# Nanobody variants against a Massilia MarR-type protein

The nanobody covered a surface formed by the target's N-terminal loop, a pair of short strands and an arginine-rich helix. The target was an HTH marR-type domain-containing protein from Massilia. None of these binders was made or tested; all structures and binding effects were computed.

Target sequence: MAKEMKPQPTDSELAVLGVLWELGQGTVRQVHEALASDRDVRYTTTLKIMQVMAAKGLLYRDESRRSHVYRPAVDGRSVRRRLVRELAGQVFGGSTRKLILHALSAGGVSAEEVREIKKVLKEHGDKQ

Starting nanobody: QVQLQESGGGLVQPGGSLRLSCAASGRSISDYAMSWFRQAPGKEREFVATAYSYNGGTFYADSVQGRFTVSRDNAKNTVYLQMNSLKPEDTAVYYCAILDFSVFSGYYIYWGQGTQVTVSS

This is the structural model for those sequences.
Amino acid sequence: MAKEMKPQPTDSELAVLGVLWELGQGTVRQVHEALASDRDVRYTTTLKIMQVMAAKGLLYRDESRRSHVYRPAVDGRSVRRRLVRELAGQVFGGSTRKLILHALSAGGVSAEEVREIKKVLKEHGDKQ
Amino acid sequence: QVQLQESGGGLVQPGGSLRLSCAASGRSISDYAMSWFRQAPGKEREFVATAYSYNGGTFYADSVQGRFTVSRDNAKNTVYLQMNSLKPEDTAVYYCAILDFSVFSGYYIYWGQGTQVTVSS
Repeated sequence: MAKEMKPQPTDSELAVLGVLWELGQGTVRQVHEALASDRDVRYTTTLKIMQVMAAKGLLYRDESRRSHVYRPAVDGRSVRRRLVRELAGQVFGGSTRKLILHALSAGGVSAEEVREIKKVLKEHGDKQ
Repeated sequence: QVQLQESGGGLVQPGGSLRLSCAASGRSISDYAMSWFRQAPGKEREFVATAYSYNGGTFYADSVQGRFTVSRDNAKNTVYLQMNSLKPEDTAVYYCAILDFSVFSGYYIYWGQGTQVTVSS
């Protein structure tokens, strides 16, 4: 058996992964405190989610301390790259150009961010 | 499709060392975390170690911390598990795995076929 498919992560599971990618690793309390700043969530809910995620193989657990420490099973950079590729493929017909143009037109990009994006684009073109 | 092929298992005495290899084909491992698991007879498959693809981090199960070292060679598309100070409790079939994440279609675990490690006096 070379390949095992698992169900898609829920929105809550993705939120936990996002927190742990920023922290590197964390206890249930550390993850909960980060989530509670933006969400109406109880500690016991966070605990249950993280326990289920460990059982599903999305998190690894280090039990060497009284408070268990969790770390993501997947690399956040790899996931973000893949999500961008999937979005381009599934929603924008495989067009990176369309994806970028829609992201810029959606708004919320400051003048400073535009300057940074122009710099990245220039560096990319100079390498061609 | 990715295929994973473990090698380097064998019979060793307590206190000995072994180095496992996992060669990947069909896909570059440079963008993936590479993990080792093991399964002893009659037990559930358990996590051993992970080598992350970026910023170099590793993570170990408590039972192997300080004795096992995971490493990777992206040019050879291979991950290694150096096992030192082996104990009878380390006896298991060792598997390497890639966990591949896709939000639109779920996620996948690609397993190797396993290599037997036996620690016995």

Each mutant was built on the running best and compared with it. Residues belong to the binder unless labelled as the target's.

## 1. D31N/Y32S/F101W

These substitutions reduced predicted affinity. Originally, D31 formed a salt bridge with target R81, Y32 lay against target R82, and F101 touched target P9, L14 and V79. The mutant could not be placed reliably, and no single change could be blamed.

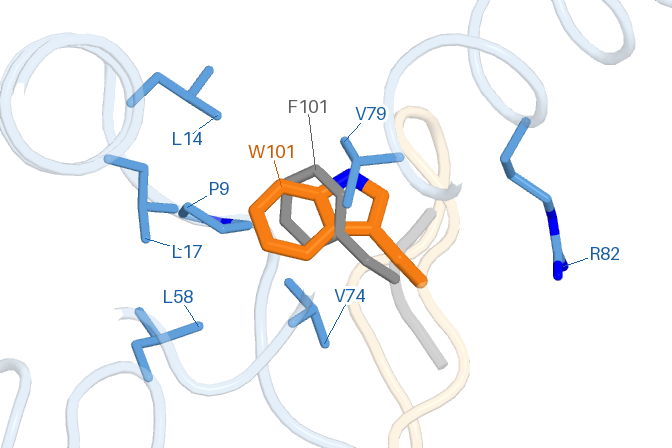
F101W near target P9, L14 and V79, with the old side chain gray, the new one orange and target residues blue. In every panel, a dashed line is a polar contact in that particular model; a bond that most other predictions lack is treated as absent in the text.

## 2. Y32K/G57A/G106L

In modelled binding, the running best held a large advantage over this mutant. G57 had no steady contact, while G106 skimmed target K6, P7 and Q8. A lysine near target R82 or a bulkier CDR3 might have been unfavorable, but no dependable binding geometry emerged to show it.

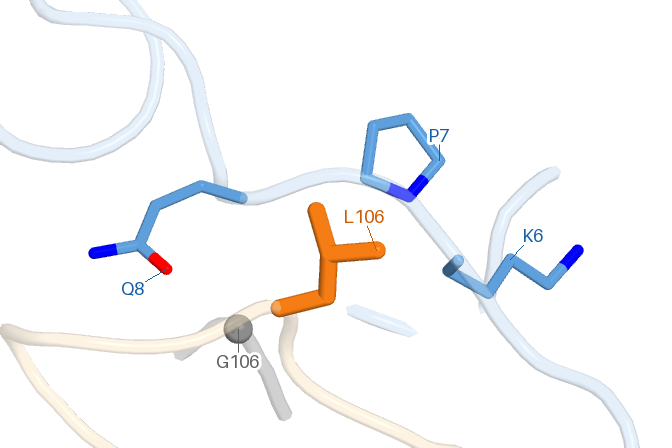
G106L beside target K6, P7 and Q8.

## 3. Y54S

Y54S, in CDR2, was predicted to make a better binder and became the running best. Tyrosine had rested on target R77 and hydrogen-bonded to target R81; serine instead bonded through its backbone to target D75. D31 gained a salt bridge with target R85 and F101 reached target L17, although R27 approached the like-charged target R82. The smaller residue may have let the loops settle differently.

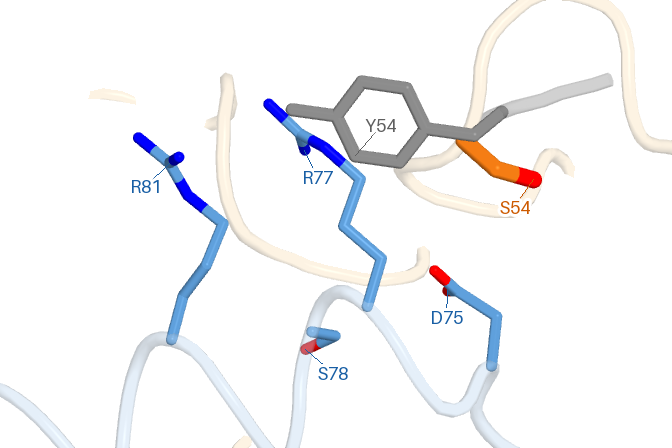
Y54S with target D75, R77 and R81.

## 4. D31S

The D31S substitution sharply reduced predicted affinity. In the running best, this CDR1 aspartate formed salt bridges with target R77, R81 and R85. With serine, no reliable complex was found, suggesting that a negative charge at this arginine cluster anchored the binder.

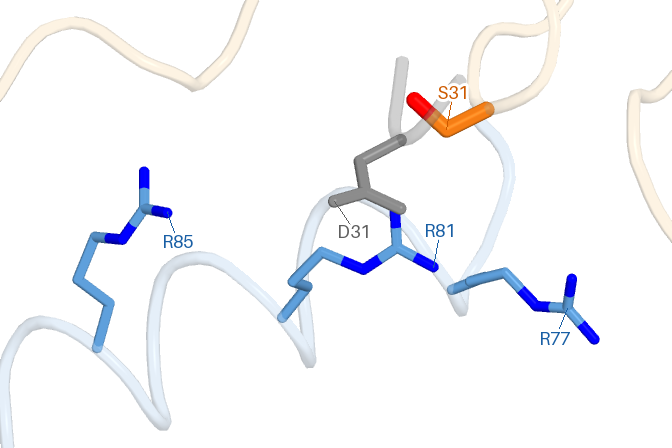
D31S facing target R77, R81 and R85.

## 5. S53W/Y107N/Y108E

Computed binding strongly favored the running best over this mutant. S53 had hydrogen-bonded to target D75, R77 and S78, Y107 had lain against target K6 and L58, and Y108 against target K3 and M5. The mutant's placement was uncertain; crowding in CDR2 and the loss of two CDR3 rings were both plausible causes.

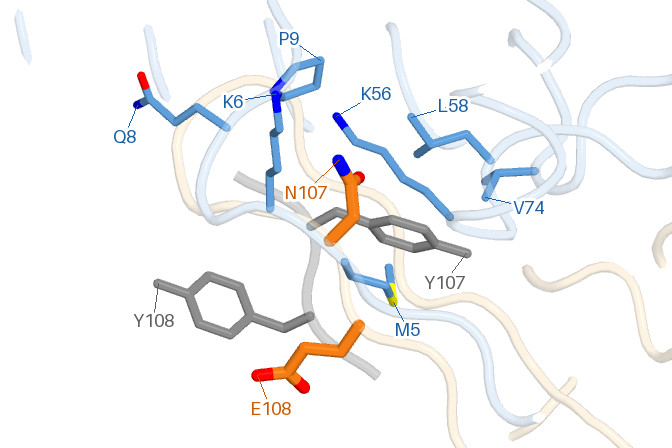
Y107N/Y108E near target M5, K6 and L58.

## 6. T50Y/S53H/Y108K

This mutant was expected to be a far worse binder. It enlarged T50, which had only grazed target Y60 and A73, replaced the hydrogen-bonding S53, and put a positive charge where Y108 had met target K3. No trustworthy complex resulted, and the three effects could not be separated.

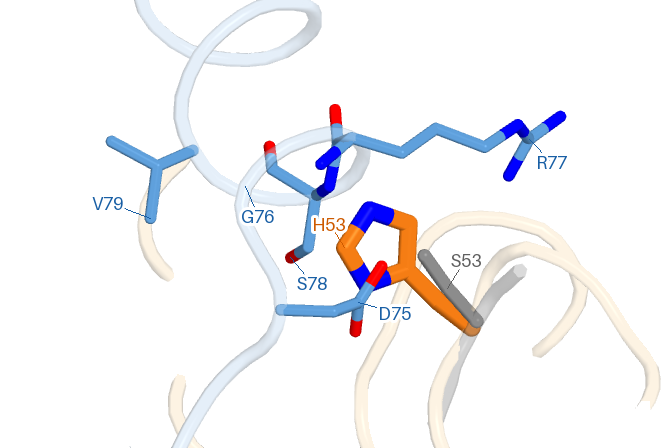
S53H laid onto the earlier design's pose, near target D75, R77 and S78.

## 7. S35W

The S35W substitution greatly lowered modelled affinity. Serine had lightly touched target Y60; tryptophan pressed against target Y60 and A73 and hydrogen-bonded to the latter's backbone. CDR1 gained contacts with target S78, but F59 lost target Y60 and D31 lost its bridge to target R85. The large ring probably displaced useful neighbors.

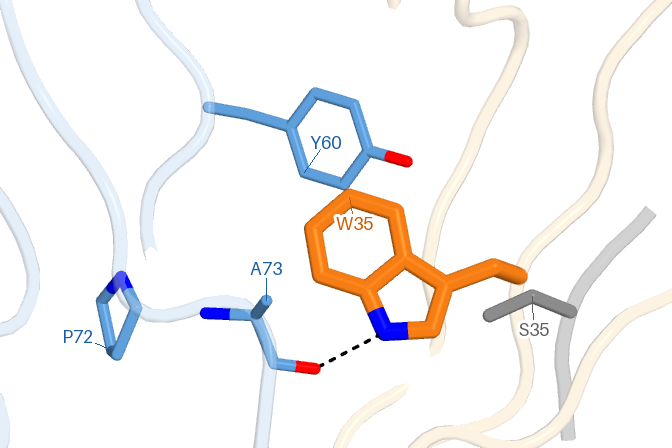
S35W with target Y60, P72 and A73.

## 8. T50L

Against T50L, the predicted binding advantage went to the running best by a wide margin. Leucine made fuller contact with target Y60 than threonine had, but contacts shifted elsewhere: Y32 gained target R82, S102 lost it, and F101 left target W21. Extra bulk in CDR2 may have nudged the whole binder.

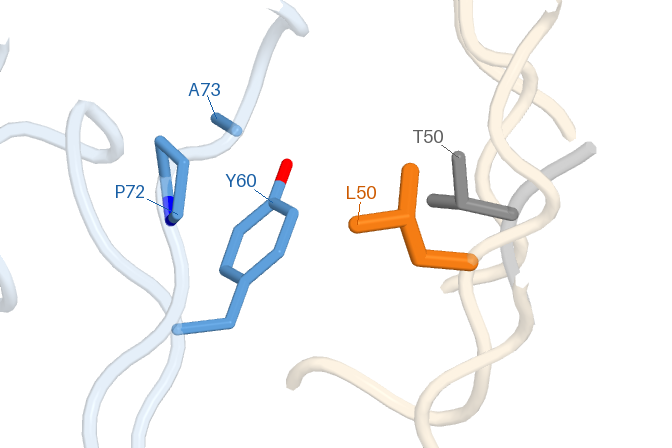
T50L with target Y60, P72 and A73.

## 9. Y52R

Y52R was computed to make a much poorer binder. The CDR2 tyrosine had hydrogen-bonded to the backbone of target P72 and covered target V74 and D75. Arginine merely brushed target D75, forming no salt bridge to offset those losses.

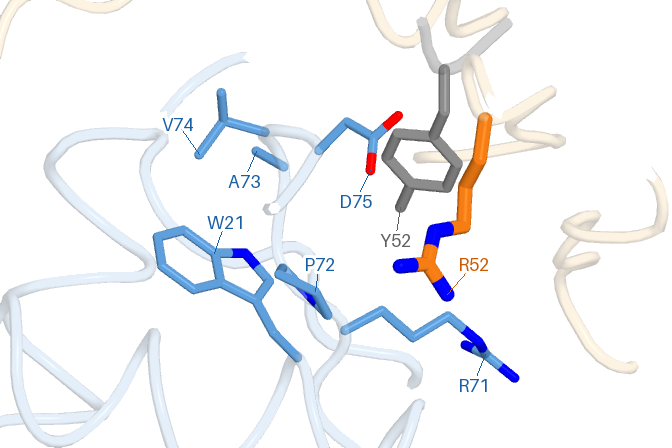
Y52R near target P72, V74 and D75.

## 10. F101L

The F101L substitution enhanced predicted affinity and was carried forward. At this CDR3 position, leucine kept contact with target P9, V74 and V79 while giving up target L14, L17 and W21. R27 also no longer sat close to target R82. An easier fit in the hydrophobic patch, or less repulsion, may have outweighed the lost contacts.

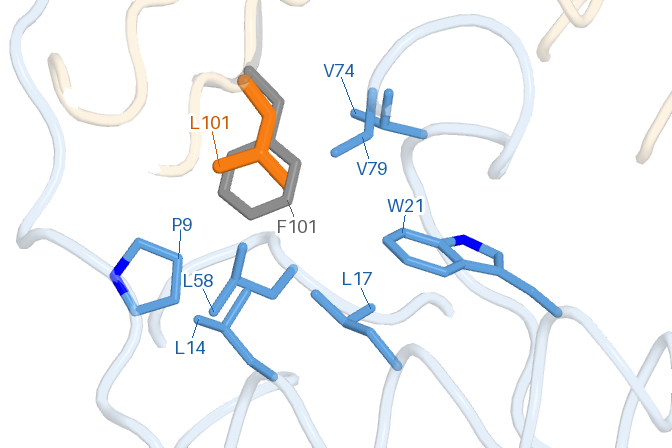
F101L among target P9, L14, L17, W21, V74 and V79.

## 11. Y32E/D100S/I109W

In modelled binding, this mutant had the advantage and became the running best. E32 hydrogen-bonded to target S78, which tyrosine had scarcely reached. S100 replaced a salt bridge to target R82 with a hydrogen bond. W109 lay against target Y60 and A73, whereas isoleucine had contacted target E4 and K6. The new aromatic packing may have helped, but its share was not isolated.

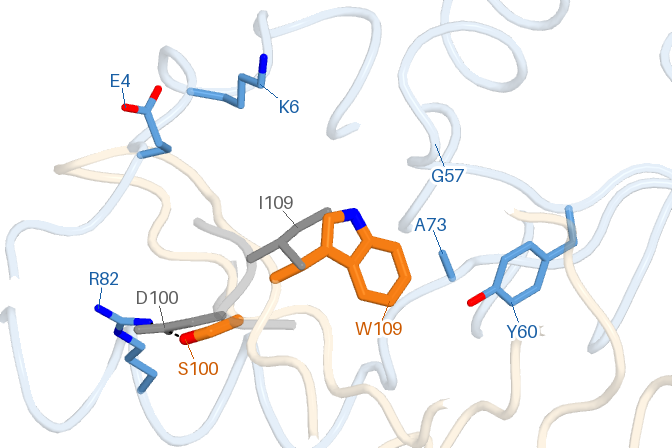
D100S/I109W with target E4, Y60, A73 and R82.

## 12. Y52L

Y52L was predicted to give a weaker binder. Tyrosine had rested on target R71 and P72 and bonded to the latter's backbone; leucine made only glancing contact with target P72 and D75. W109 also lost target Y60. Hydrophobicity alone seemed insufficient here.

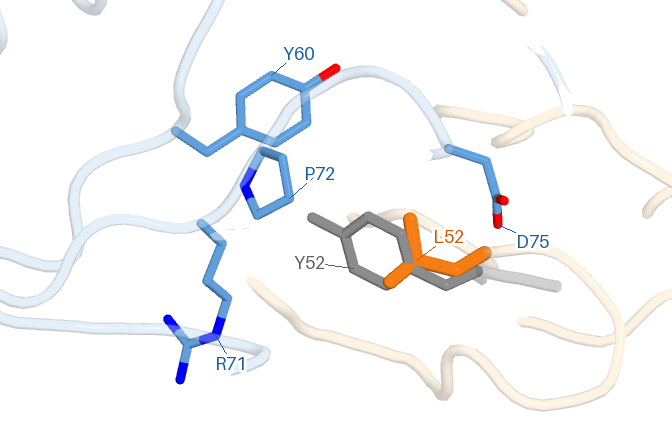
Y52L near target R71, P72 and D75.

## 13. S100D/L101F/W109I

These substitutions, all reversions, greatly reduced computed affinity. D100 regained its salt bridge with target R82, F101 reached target L14, and I109 traded target Y60 and A73 for a backbone bond to target E4. E32 remained and also bridged to target R82, so that glutamate alone apparently could not sustain the earlier gains.

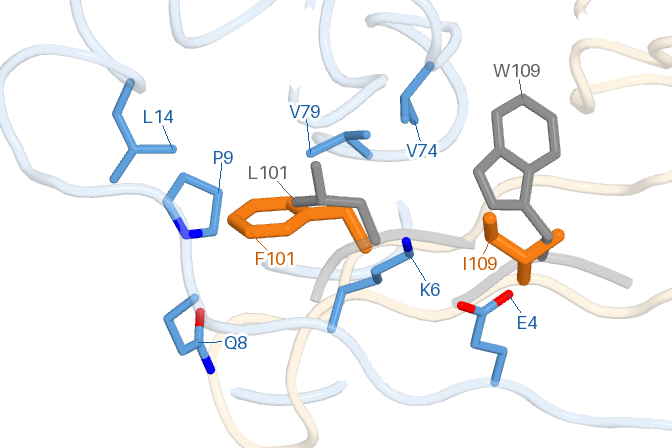
L101F/W109I with target E4, P9, L14 and V79.

## 14. G106S

Predicted binding favored the running best over G106S. Glycine had sat loosely along target M5 to Q8, and serine added a hydrogen bond to the backbone of target K6. The contacts did not explain the decline; this part of CDR3 may have needed glycine's flexibility.

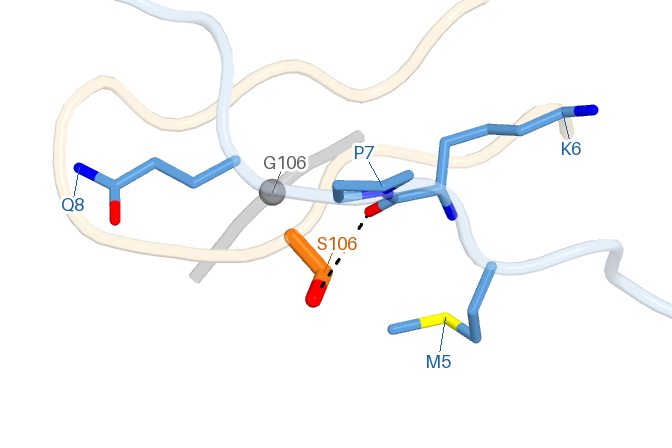
G106S beside target M5, K6, P7 and Q8.

## 15. Y52K

Y52K was expected to make a worse binder. Lysine lost tyrosine's contacts with target R71 and P72 and only skimmed target G24 and D75, while A33 and T50 lost packing too. Like arginine and leucine, it apparently could not replace a ring tipped with a hydroxyl.

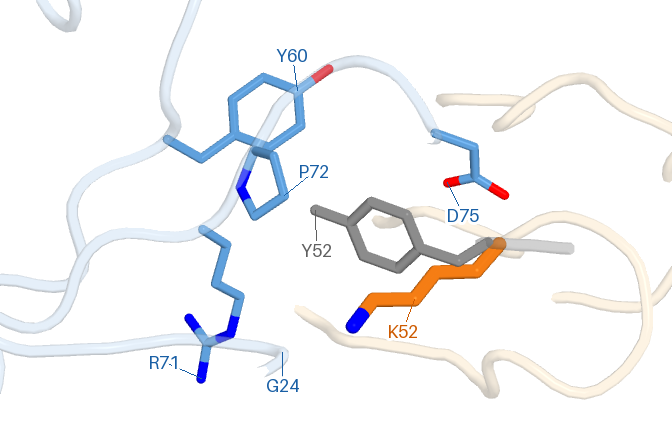
Y52K near target G24, R71, P72 and D75.

## 16. S53N

The S53N substitution was about neutral for predicted affinity and was not kept. Asparagine preserved the side-chain hydrogen bond to target D75, although the backbone bond and A33's contact with that residue disappeared. Another compact polar residue seemed tolerable.

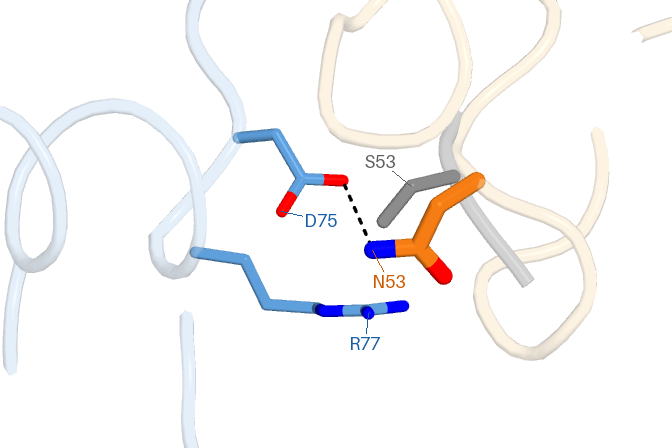
S53N with target D75 and R77.

## 17. S105G

S105G and the running best roughly tied in modelled binding, so serine stayed. It had lightly touched target M5, K6, Q8 and R82. Glycine formed a backbone-to-backbone hydrogen bond with target Q8 while Y107 lost target P7, possibly an even trade.

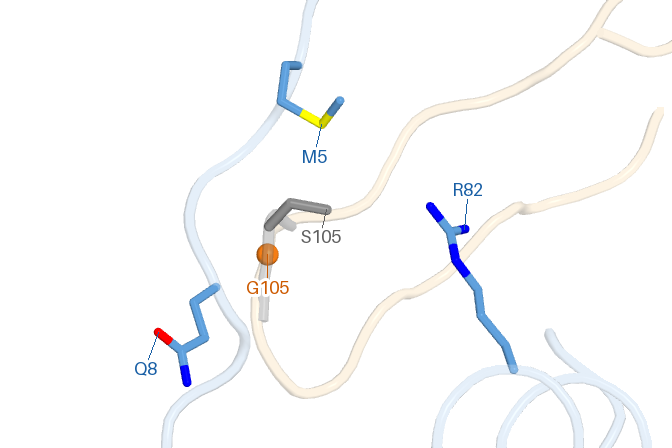
S105G near target M5, Q8 and R82.

## The overall best design

The best design, from mutant 11, carried Y32E/Y54S/D100S/F101L/I109W. It was predicted to bind far better than the start, with moderate confidence in its modelled interface.

Final sequence: QVQLQESGGGLVQPGGSLRLSCAASGRSISDEAMSWFRQAPGKEREFVATAYSSNGGTFYADSVQGRFTVSRDNAKNTVYLQMNSLKPEDTAVYYCAILSLSVFSGYYWYWGQGTQVTVSS

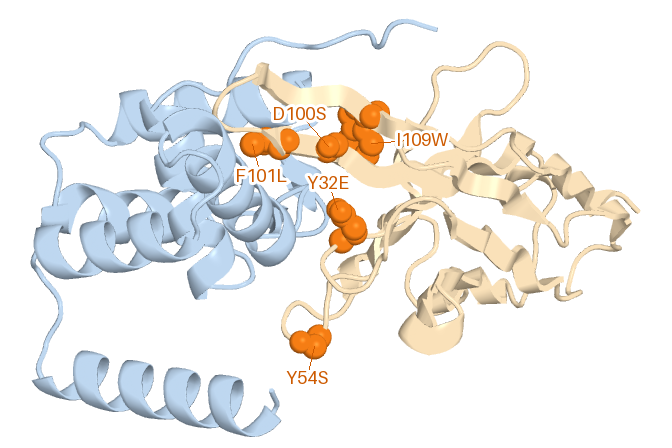
The final complex, with the target pale blue, the binder pale orange and side chains differing from the start as orange spheres.

## What the predictions favored

Single changes gave the clearest guidance. The predictions favored a negative charge at 31, facing target R77 and R81, and tyrosine at 52, reaching the backbone of target P72. They preferred serine to tyrosine at 54, leucine to phenylalanine at 101 against target P9, V74 and V79, and glycine to serine at 106. At 53, either serine or asparagine suited target D75.

E32, S100 and W109 were supported only as a group. F37, F47 and F59 surrounded target Y60, V103 and F104 met the target's helices, and Y107 and Y108 lined its N-terminal loop, though none was changed alone.

The changes to avoid were bulk at 35 or 50 beside target Y60, removal of the charge at 31, and basic or aliphatic replacements for Y52. An added contact or salt bridge did not by itself mean stronger predicted binding.